The target is a bacterial 4-carboxymuconolactone decarboxylase.

Target sequence: MEKDLYEQGLKIRREVVGDAYVDKALNDADSFSLPMQELVTKYCWGDVWARSGLERRDRSLVNLGMIAALNRPDELQAHIRGAINNGVTKDEIREVLLQVAIYCGMPAGLGSFKAARQVFKEMGI

Starting nanobody, numbered sequentially along the chain: EVQLVESGGGLVQPGGSLRLSCAASGVDLSKYVAGWFRQAPGKGREFVATHKSTSAGDRTNYADSVKGRFTISRDNAGNSVYLQMNSLRAEDTAVYYCLFWPQDIYATSEQRYYWGQGTQVTVSS

Here is the predicted structure of the unmutated complex.
């Protein structure tokens, strides 16, 4: 079970994030960054994302809220694309970001809407 | 230039079936996420289904409204995507668009999103 945590994490990471990004992240890792890449692959993807208690799309929704609250617009845009890949709708994304505005502050909410609208425009949706 | 051509639309009775096809030409999109969106009169484009291939395997996602009735698939070369629509209902009436986009969620705005021209599906009793 423990020995499969990295392999499970790598599989899920590739499924959610995409092969090209994962390959670059691992190939570019050096002695300074490698422990962080291992931590991400094993415990973010192999443990938490692998748990059956929430569907993958629901985990994406939770992530959108947290990333929006942390005011990380580039990361938010990436995870909005990931959420759409997992079948999350524009209406669902709007509801999450409205919740962020109320619980985390209007600047975070407004900035998150701007980031989301840019992704939708780029996709043509 | 890349072109996507949808086909297979038409008029069908409730409970009937249609198979939509989308063929890409001019570029290799086999590593892109493939999807179907639809637009009913007076509404925005609505997510229907996605097909994503990674080194970890294939994944599909469906809107709740079509789960169990629609099946997305892809040819072996990956440049054509299909939507098998069974048990059609009046609310499935829409223009159906195929879309290909990058699977890497961190891809920049310079990544191309490829939309088809649309094919009409009309479900009428």
């Amino acid at each position: 079970m423990e020995k499969d945590l990295y392999e499970q994490g790598l599989k899920i990471r590739r499924e959610v994030v995409g092969d090209a990004y994962v390959d670059k992240a691992l190939n570019d890792a050096d002695s300074f960054s490698l422990p962080m890449q291992e931590l991400v692959t094993k415990y973010c993807w192999g443990d938490v994302w692998a748990r059956s208690g929430l569907e993958r799309r629901d985990r994406s929704l939770v992530n959108l809220g947290m990333i929006a609250a942390l005011n990380r617009p580039d990361e938010l845009q990436a995870h909005i694309r990931g959420a759409i890949n997992n079948g999350v709708t524009k209406d669902e994304i709007r509801e999450v970001l409205l919740q962020v505005a109320i619980y985390c502050g209007m600047p975070a909410g407004l900035g998150s809407f701007k980031a989301a609208r840019q992704v939708f425009k780029e996709m043509g949706i | 230039e890349v072109q996507l051509v949808e086909s297979g639309g038409g008029l069908v009775q409730p409970g009937g079936s249609l198979r939509l096809s989308c063929a890409a030409s001019g570029v290799d999109l086999s590593k892109y996420v493939a999807g179907w969106f639809r637009q009913a009169p007076g509404k925005g484009r609505e997510f229907v289904a996605t097909h994503k291939s990674t080194s970890a395997g294939d994944r599909t996602n469906y809107a709740d409204s079509v789960k169990g009735r629609f099946t997305i698939s892809r040819d072996n070369a990956g440049n054509s995507v299909y939507l098998q629509m069974n048990s059609l209902r009046a609310e499935d009436t829409a223009v159906y668009y195929c879309l290909f986009w990058p699977q890497d969620i961190y891809a920049t705005s310079e990544q191309r999103y490829y939309w088809g021209q649309g094919t009409q599906v009309t479900v009428s009793s």

All structures and effects described here are computed rather than measured, and may not reflect real binding.

The first trial makes the binder mutations Thr54Trp/Ile105Phe. Thr54, in CDR2, only grazes target Arg14, Glu15 and Asp19. Ile105, in CDR3, sits against target Val17, Ala78 and Arg81, and its backbone hydrogen-bonds to Val17 and Arg81. When the pair is applied, binding should weaken greatly, so the starting design remains the baseline. No reliable binding position emerges. Added bulk may be the cause, but neither mutation can be singled out.

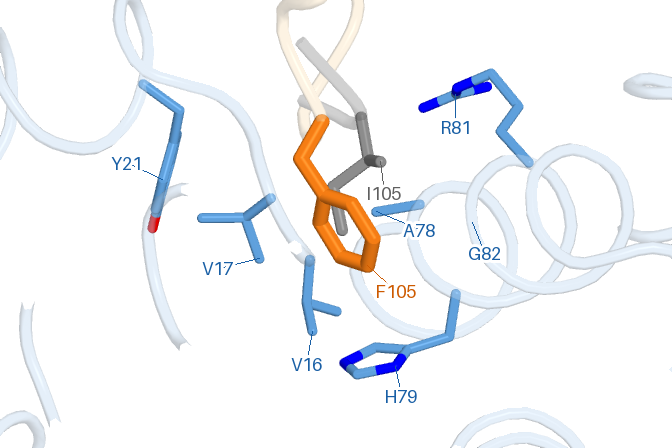
Ile105Phe near target Val17, Ala78 and Arg81, with the old side chain gray, the new one orange and the target's residues blue. Only one of the repeated predictions is pictured each time, with dashes for its possible hydrogen bonds; the text counts only contacts that most of the models share.

Gly57Ser adds a side chain at a CDR2 position with no steady target contact. This mutation is predicted to strengthen binding and enters the baseline. The serine touches and hydrogen-bonds to target Glu15, while binder Asp104 gains contact with target Ala20. A small hydroxyl donor probably suits the nearby carboxylate.

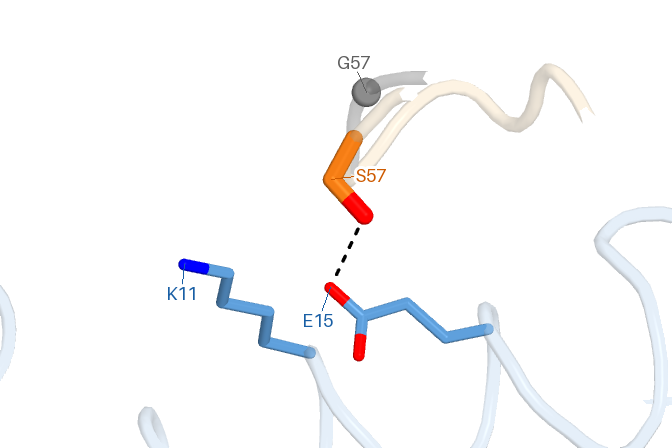
Gly57Ser beside target Lys11 and Glu15.

Ala56Val enlarges the neighboring binder residue, which rests on target Lys11 and Glu15. The variant is expected to be about as able to bind as the baseline, and is not kept. Valine retains both contacts and reaches target Arg14, but extra hydrophobic surface seems to earn little among these charged residues.

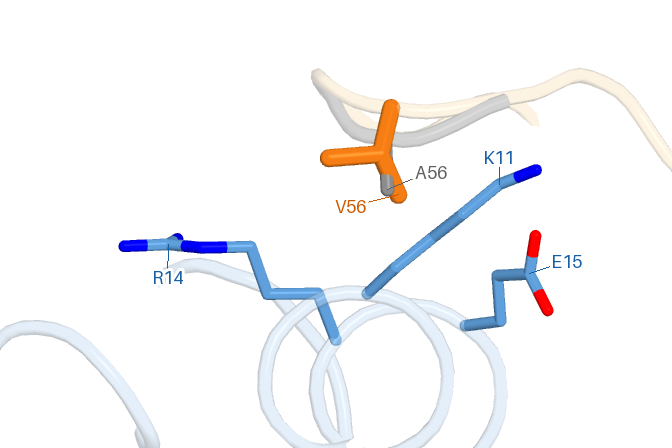
Ala56Val with target Lys11, Arg14 and Glu15.

Lys52Asn/Tyr106Phe alters two binder loops. Lys52, in CDR2, hydrogen-bonds to the backbone of target Glu15 and Val16. Tyr106, in CDR3, lies against target Val17, Tyr21, Glu75 and Ala78 and hydrogen-bonds to Glu75. The computation leaves binding roughly unchanged, and the baseline stands.

Asparagine keeps the bond to target Glu15, phenylalanine contacts only target Tyr21 and Ala78, and nearby CDR3 contacts shift. Unless the mutations offset each other, neither the lysine's charge nor the tyrosine's hydroxyl appears essential.

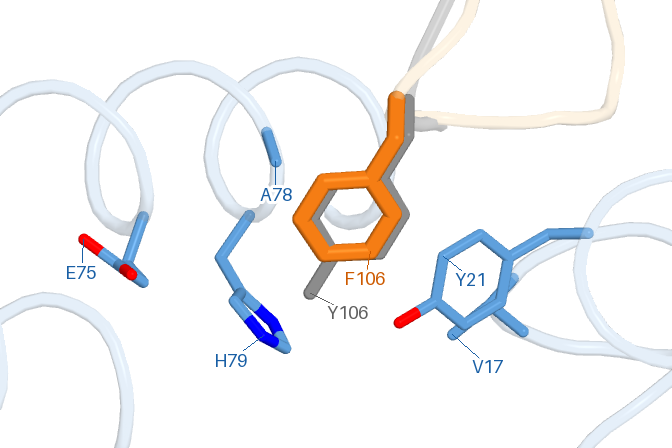
Tyr106Phe among target Val17, Tyr21, Glu75 and Ala78.

Pro102Gln replaces a CDR3 proline that just brushes target Asn85. Predicted affinity falls far below the baseline, so proline stays. Glutamine finds no lasting partner, and binder Asp104 loses its contact with target Ala20 and its bond to the backbone of target Tyr21. Proline restricts backbone motion, so it may serve the interface indirectly by shaping the loop.

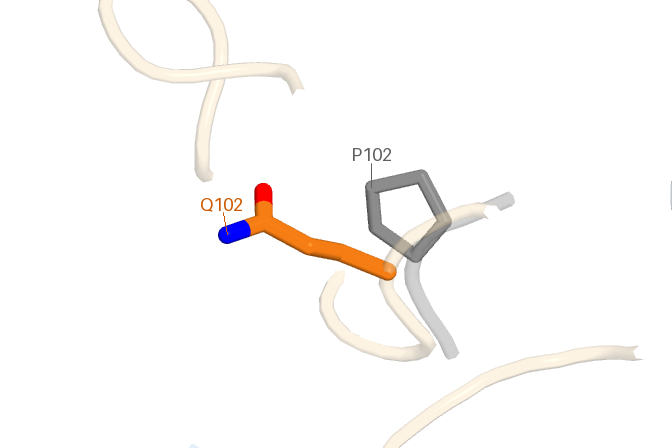
Pro102Gln in the binder, with no target residue close enough to draw.

Tyr106Arg puts a positive charge in place of the binder ring that meets target Val17, Tyr21, Glu75 and Ala78. Once it is made, the modelled interaction is severely undermined, and tyrosine is retained. Arginine forms a salt bridge with target Glu75 and still touches Tyr21, but leaves Val17 and Ala78. Pairing charges apparently cannot replace the fit of a flat ring.

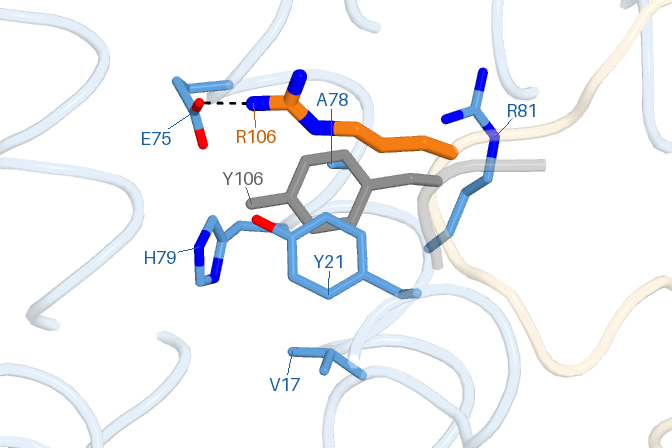
Tyr106Arg with target Val17, Tyr21, Glu75 and Ala78.

Lys52Ile removes the binder amine that bonds to the backbone of target Glu15 and Val16. With this mutation, binding should strengthen, and it joins the baseline. Isoleucine gives up those bonds and leans on target Asn85. Among other shifts, binder Gln103 reaches target Gly18 and binder Trp101 leaves target Asn85. A nonpolar side chain may be cheaper to bury here than a charged one, which must shed water.

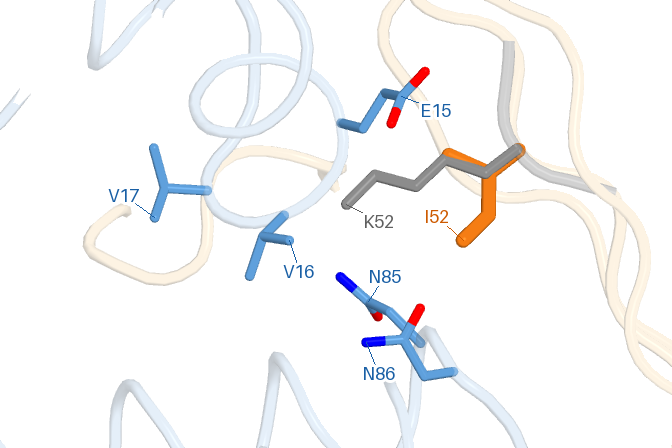
Lys52Ile near target Glu15, Val16 and Asn85.

Asp104Tyr/Arg112Met changes two CDR3 residues: Asp104 touches target Tyr21, while Arg112 has no regular partner on the target. The pair is predicted to weaken binding sharply and is dropped. The binder cannot be placed with confidence, so contacts offer no explanation and neither mutation takes the blame alone.

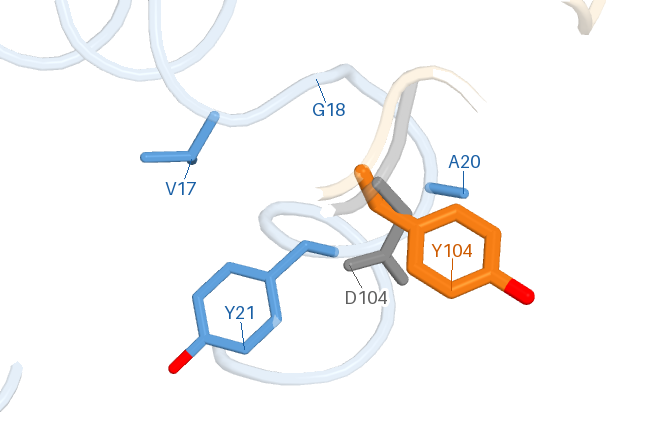
Asp104Tyr beside target Gly18, Ala20 and Tyr21.

Ser55Asn changes a CDR2 serine that hydrogen-bonds to target Asp19 through both backbone and side chain. The variant is expected to bind about as well as the baseline, which keeps serine. Asparagine preserves the backbone bond and rests against target Asp19, while binder Ser57 loses its packing against target Glu15. The side-chain bond at position 55 seems replaceable.

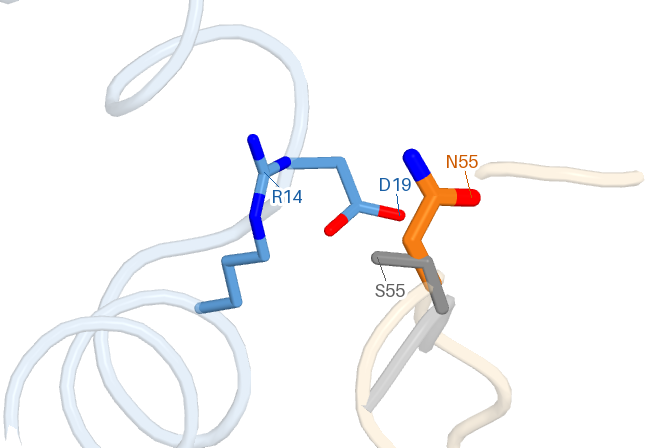
Ser55Asn with target Arg14 and Asp19.

Thr50Glu introduces an acid where a CDR2 threonine hydrogen-bonds to the backbone of target Asn85. The computation predicts much weaker binding, and the mutation is discarded. No dependable complex results, so the reason is conjecture: a longer, charged side chain may fit poorly so close to the target's backbone.

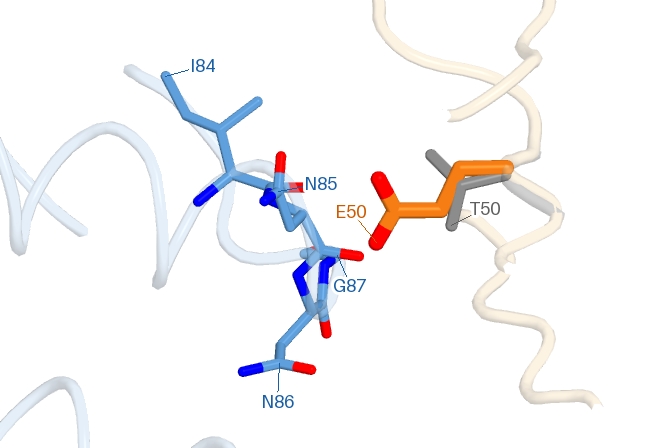
Thr50Glu laid onto the earlier design's pose, near target Ile84, Asn85, Asn86 and Gly87.

Tyr113Phe removes the hydroxyl from a CDR3 ring lying against target Glu122 and Met123. Predicted affinity decreases, and the baseline is unchanged. Phenylalanine holds only target Met123, suggesting that the polar tip helps the ring engage Glu122.

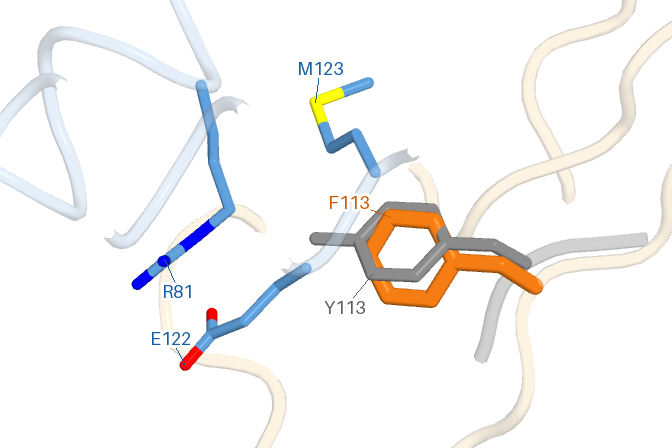
Tyr113Phe near target Arg81, Glu122 and Met123.

Asp58Ser/Leu99Phe involves two binder residues: Asp58 in CDR2 makes no stable target contact, and Leu99 in CDR3 skims target Met123. Once both mutations are made, the modelled interaction is strengthened, and both are carried forward.

Ser58 only grazes target Glu15, and Phe99 has no consistent contact. Elsewhere, binder Val33 and Thr50 settle against target Asn85, and binder Ile52 against target Glu15, although some contacts vanish, including the bond from binder Trp101 to target Asn85. The benefit may come from resettled loops and cannot be assigned to either mutation.

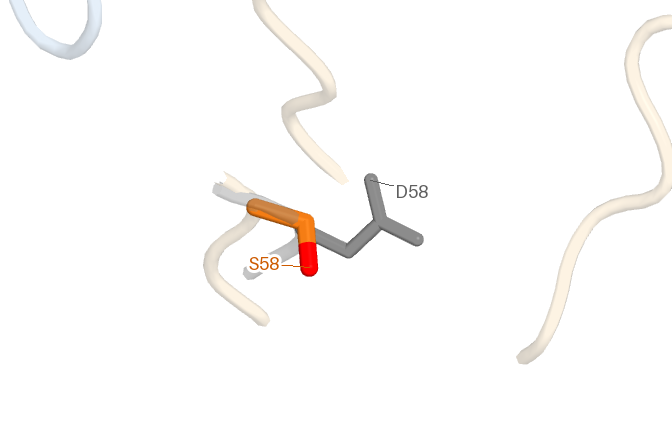
Asp58Ser in the binder, with no target residue near enough to show.

Ile52Arg/Ile105Phe replaces two binder isoleucines. Ile52 touches target Glu15 and Asn85, and Ile105 nestles among target Val17, Ala78, Arg81 and Gly82. With this pair applied, binding should weaken greatly, so both isoleucines stay.

Arginine bonds to the backbone of target Glu15 and Val16, as lysine did, and still touches Asn85. Phenylalanine keeps the backbone bonds and reaches target Val16 and His79, but no longer lies against Arg81. A buried charge or an oversized ring could outweigh the new contacts. Both trials containing Ile105Phe fare badly, though neither isolates it.

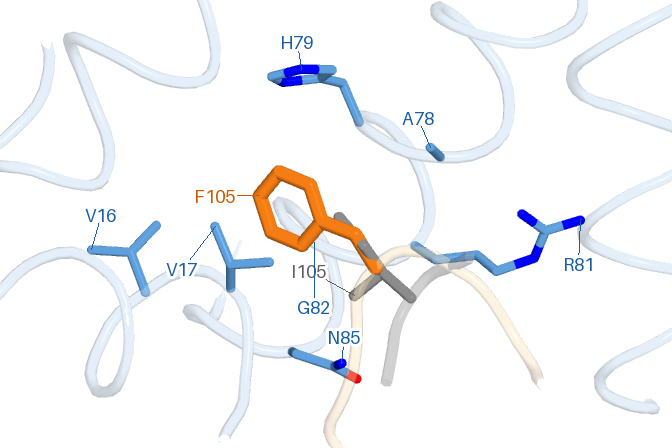
Ile105Phe among target Val16, Val17, Ala78, His79, Arg81 and Gly82.

Ser57Trp puts a large ring where the binder's serine touches target Lys11 and hydrogen-bonds to Glu15. The mutation is predicted to weaken binding severely and is set aside. Tryptophan keeps the Lys11 contact without the bond. Binder Ile52 also leaves target Glu15, and binder Ser55 loses its side-chain bond to target Asp19, so the bulk probably displaces the loop.

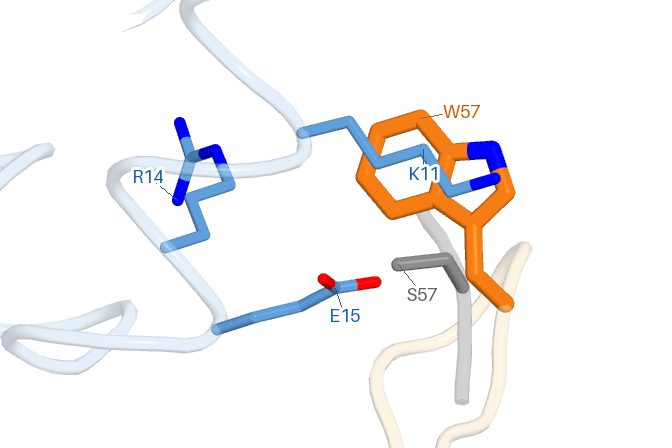
Ser57Trp beside target Lys11, Arg14 and Glu15.

Gln103Phe/Asp104Ile makes two polar CDR3 residues hydrophobic. Gln103 contacts target Gly18 and Asp19, bonding to the latter's backbone, and Asp104 rests on target Tyr21. The variant is expected to be far less able to bind and is not adopted. It yields no trustworthy binding geometry. This stretch may need polar side chains, although Asp104 is never mutated alone.

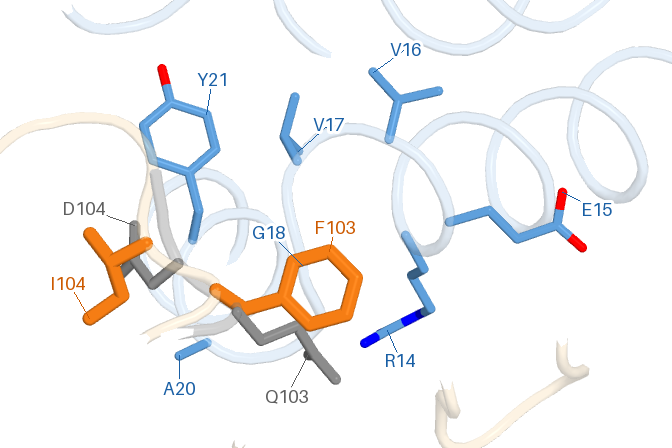
Gln103Phe/Asp104Ile near target Val17, Gly18, Ala20 and Tyr21.

Tyr106Met substitutes a flexible chain for the binder ring contacting target Val17, Tyr21, Glu75 and Ala78. The computation predicts weaker binding, and tyrosine remains. Methionine touches only target Tyr21, and binder Ile105 loses target Gly82. Taken with the phenylalanine and arginine variants, this suggests that aromatic shape matters beyond simple hydrophobicity.

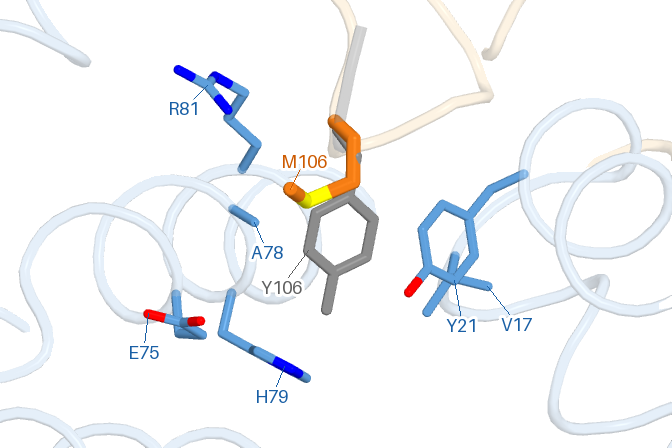
Tyr106Met with target Val17, Tyr21, Glu75 and Ala78.

Thr50Phe replaces the binder threonine that now both touches target Asn85 and bonds to its backbone. Predicted affinity drops below the baseline, so threonine is kept. The ring contacts target Ile84 and Asn85 but cannot make that bond. Binder Ala56 and Ser57 gain contacts, while binder Val33, Phe47 and Ile52 part from target Asn85, Gly87 and Glu15, respectively. As with glutamate, a larger residue seems a poor substitute for a compact hydroxyl side chain.

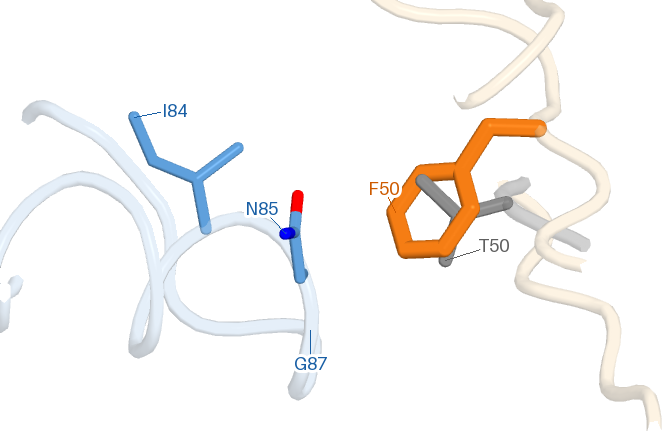
Thr50Phe beside target Ile84, Asn85 and Gly87.

The best design overall carries Lys52Ile/Gly57Ser/Asp58Ser/Leu99Phe. It is predicted to bind far better than the start, with a confidently modelled interface.

Final sequence: EVQLVESGGGLVQPGGSLRLSCAASGVDLSKYVAGWFRQAPGKGREFVATHISTSASSRTNYADSVKGRFTISRDNAGNSVYLQMNSLRAEDTAVYYCFFWPQDIYATSEQRYYWGQGTQVTVSS

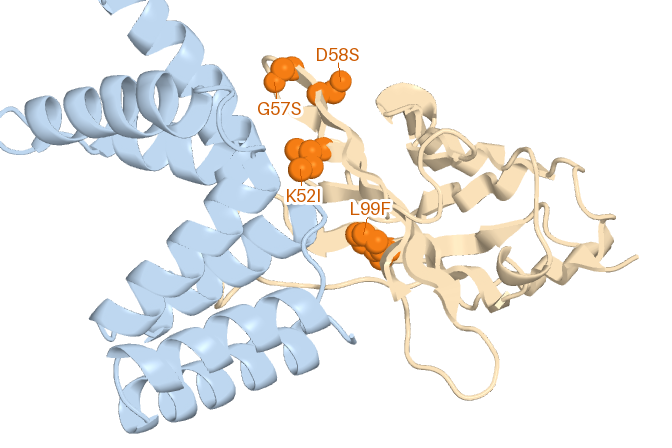
The whole final complex, with the target pale blue, the binder pale orange and side chains that differ from the start as orange spheres.

Against this target, the predictions favor a CDR3 that fits the surface around target Val17, Tyr21, Ala78 and Arg81. In the binder, that means an aromatic ring at 106, proline at 102 and, on the less direct evidence of paired mutations, isoleucine at 105 and polar residues at 103 and 104. Binder Tyr113 is favored with its hydroxyl, beside target Glu122 and Met123. Binder Phe37, Trp101 and Trp115 also cover the target's C-terminal end, though no trial varies them.

In CDR2, the predictions favor threonine at 50 and nonpolar isoleucine at 52 against target Asn85, and a small hydrogen-bond donor at 57 for target Glu15. Binder positions 55 and 56 tolerate modest changes, and Ser58 with Phe99 appears to help indirectly. The predictions argue against bulky residues at binder positions 50 and 57, an acid at 50, and giving up the ring at 106, even for a salt bridge.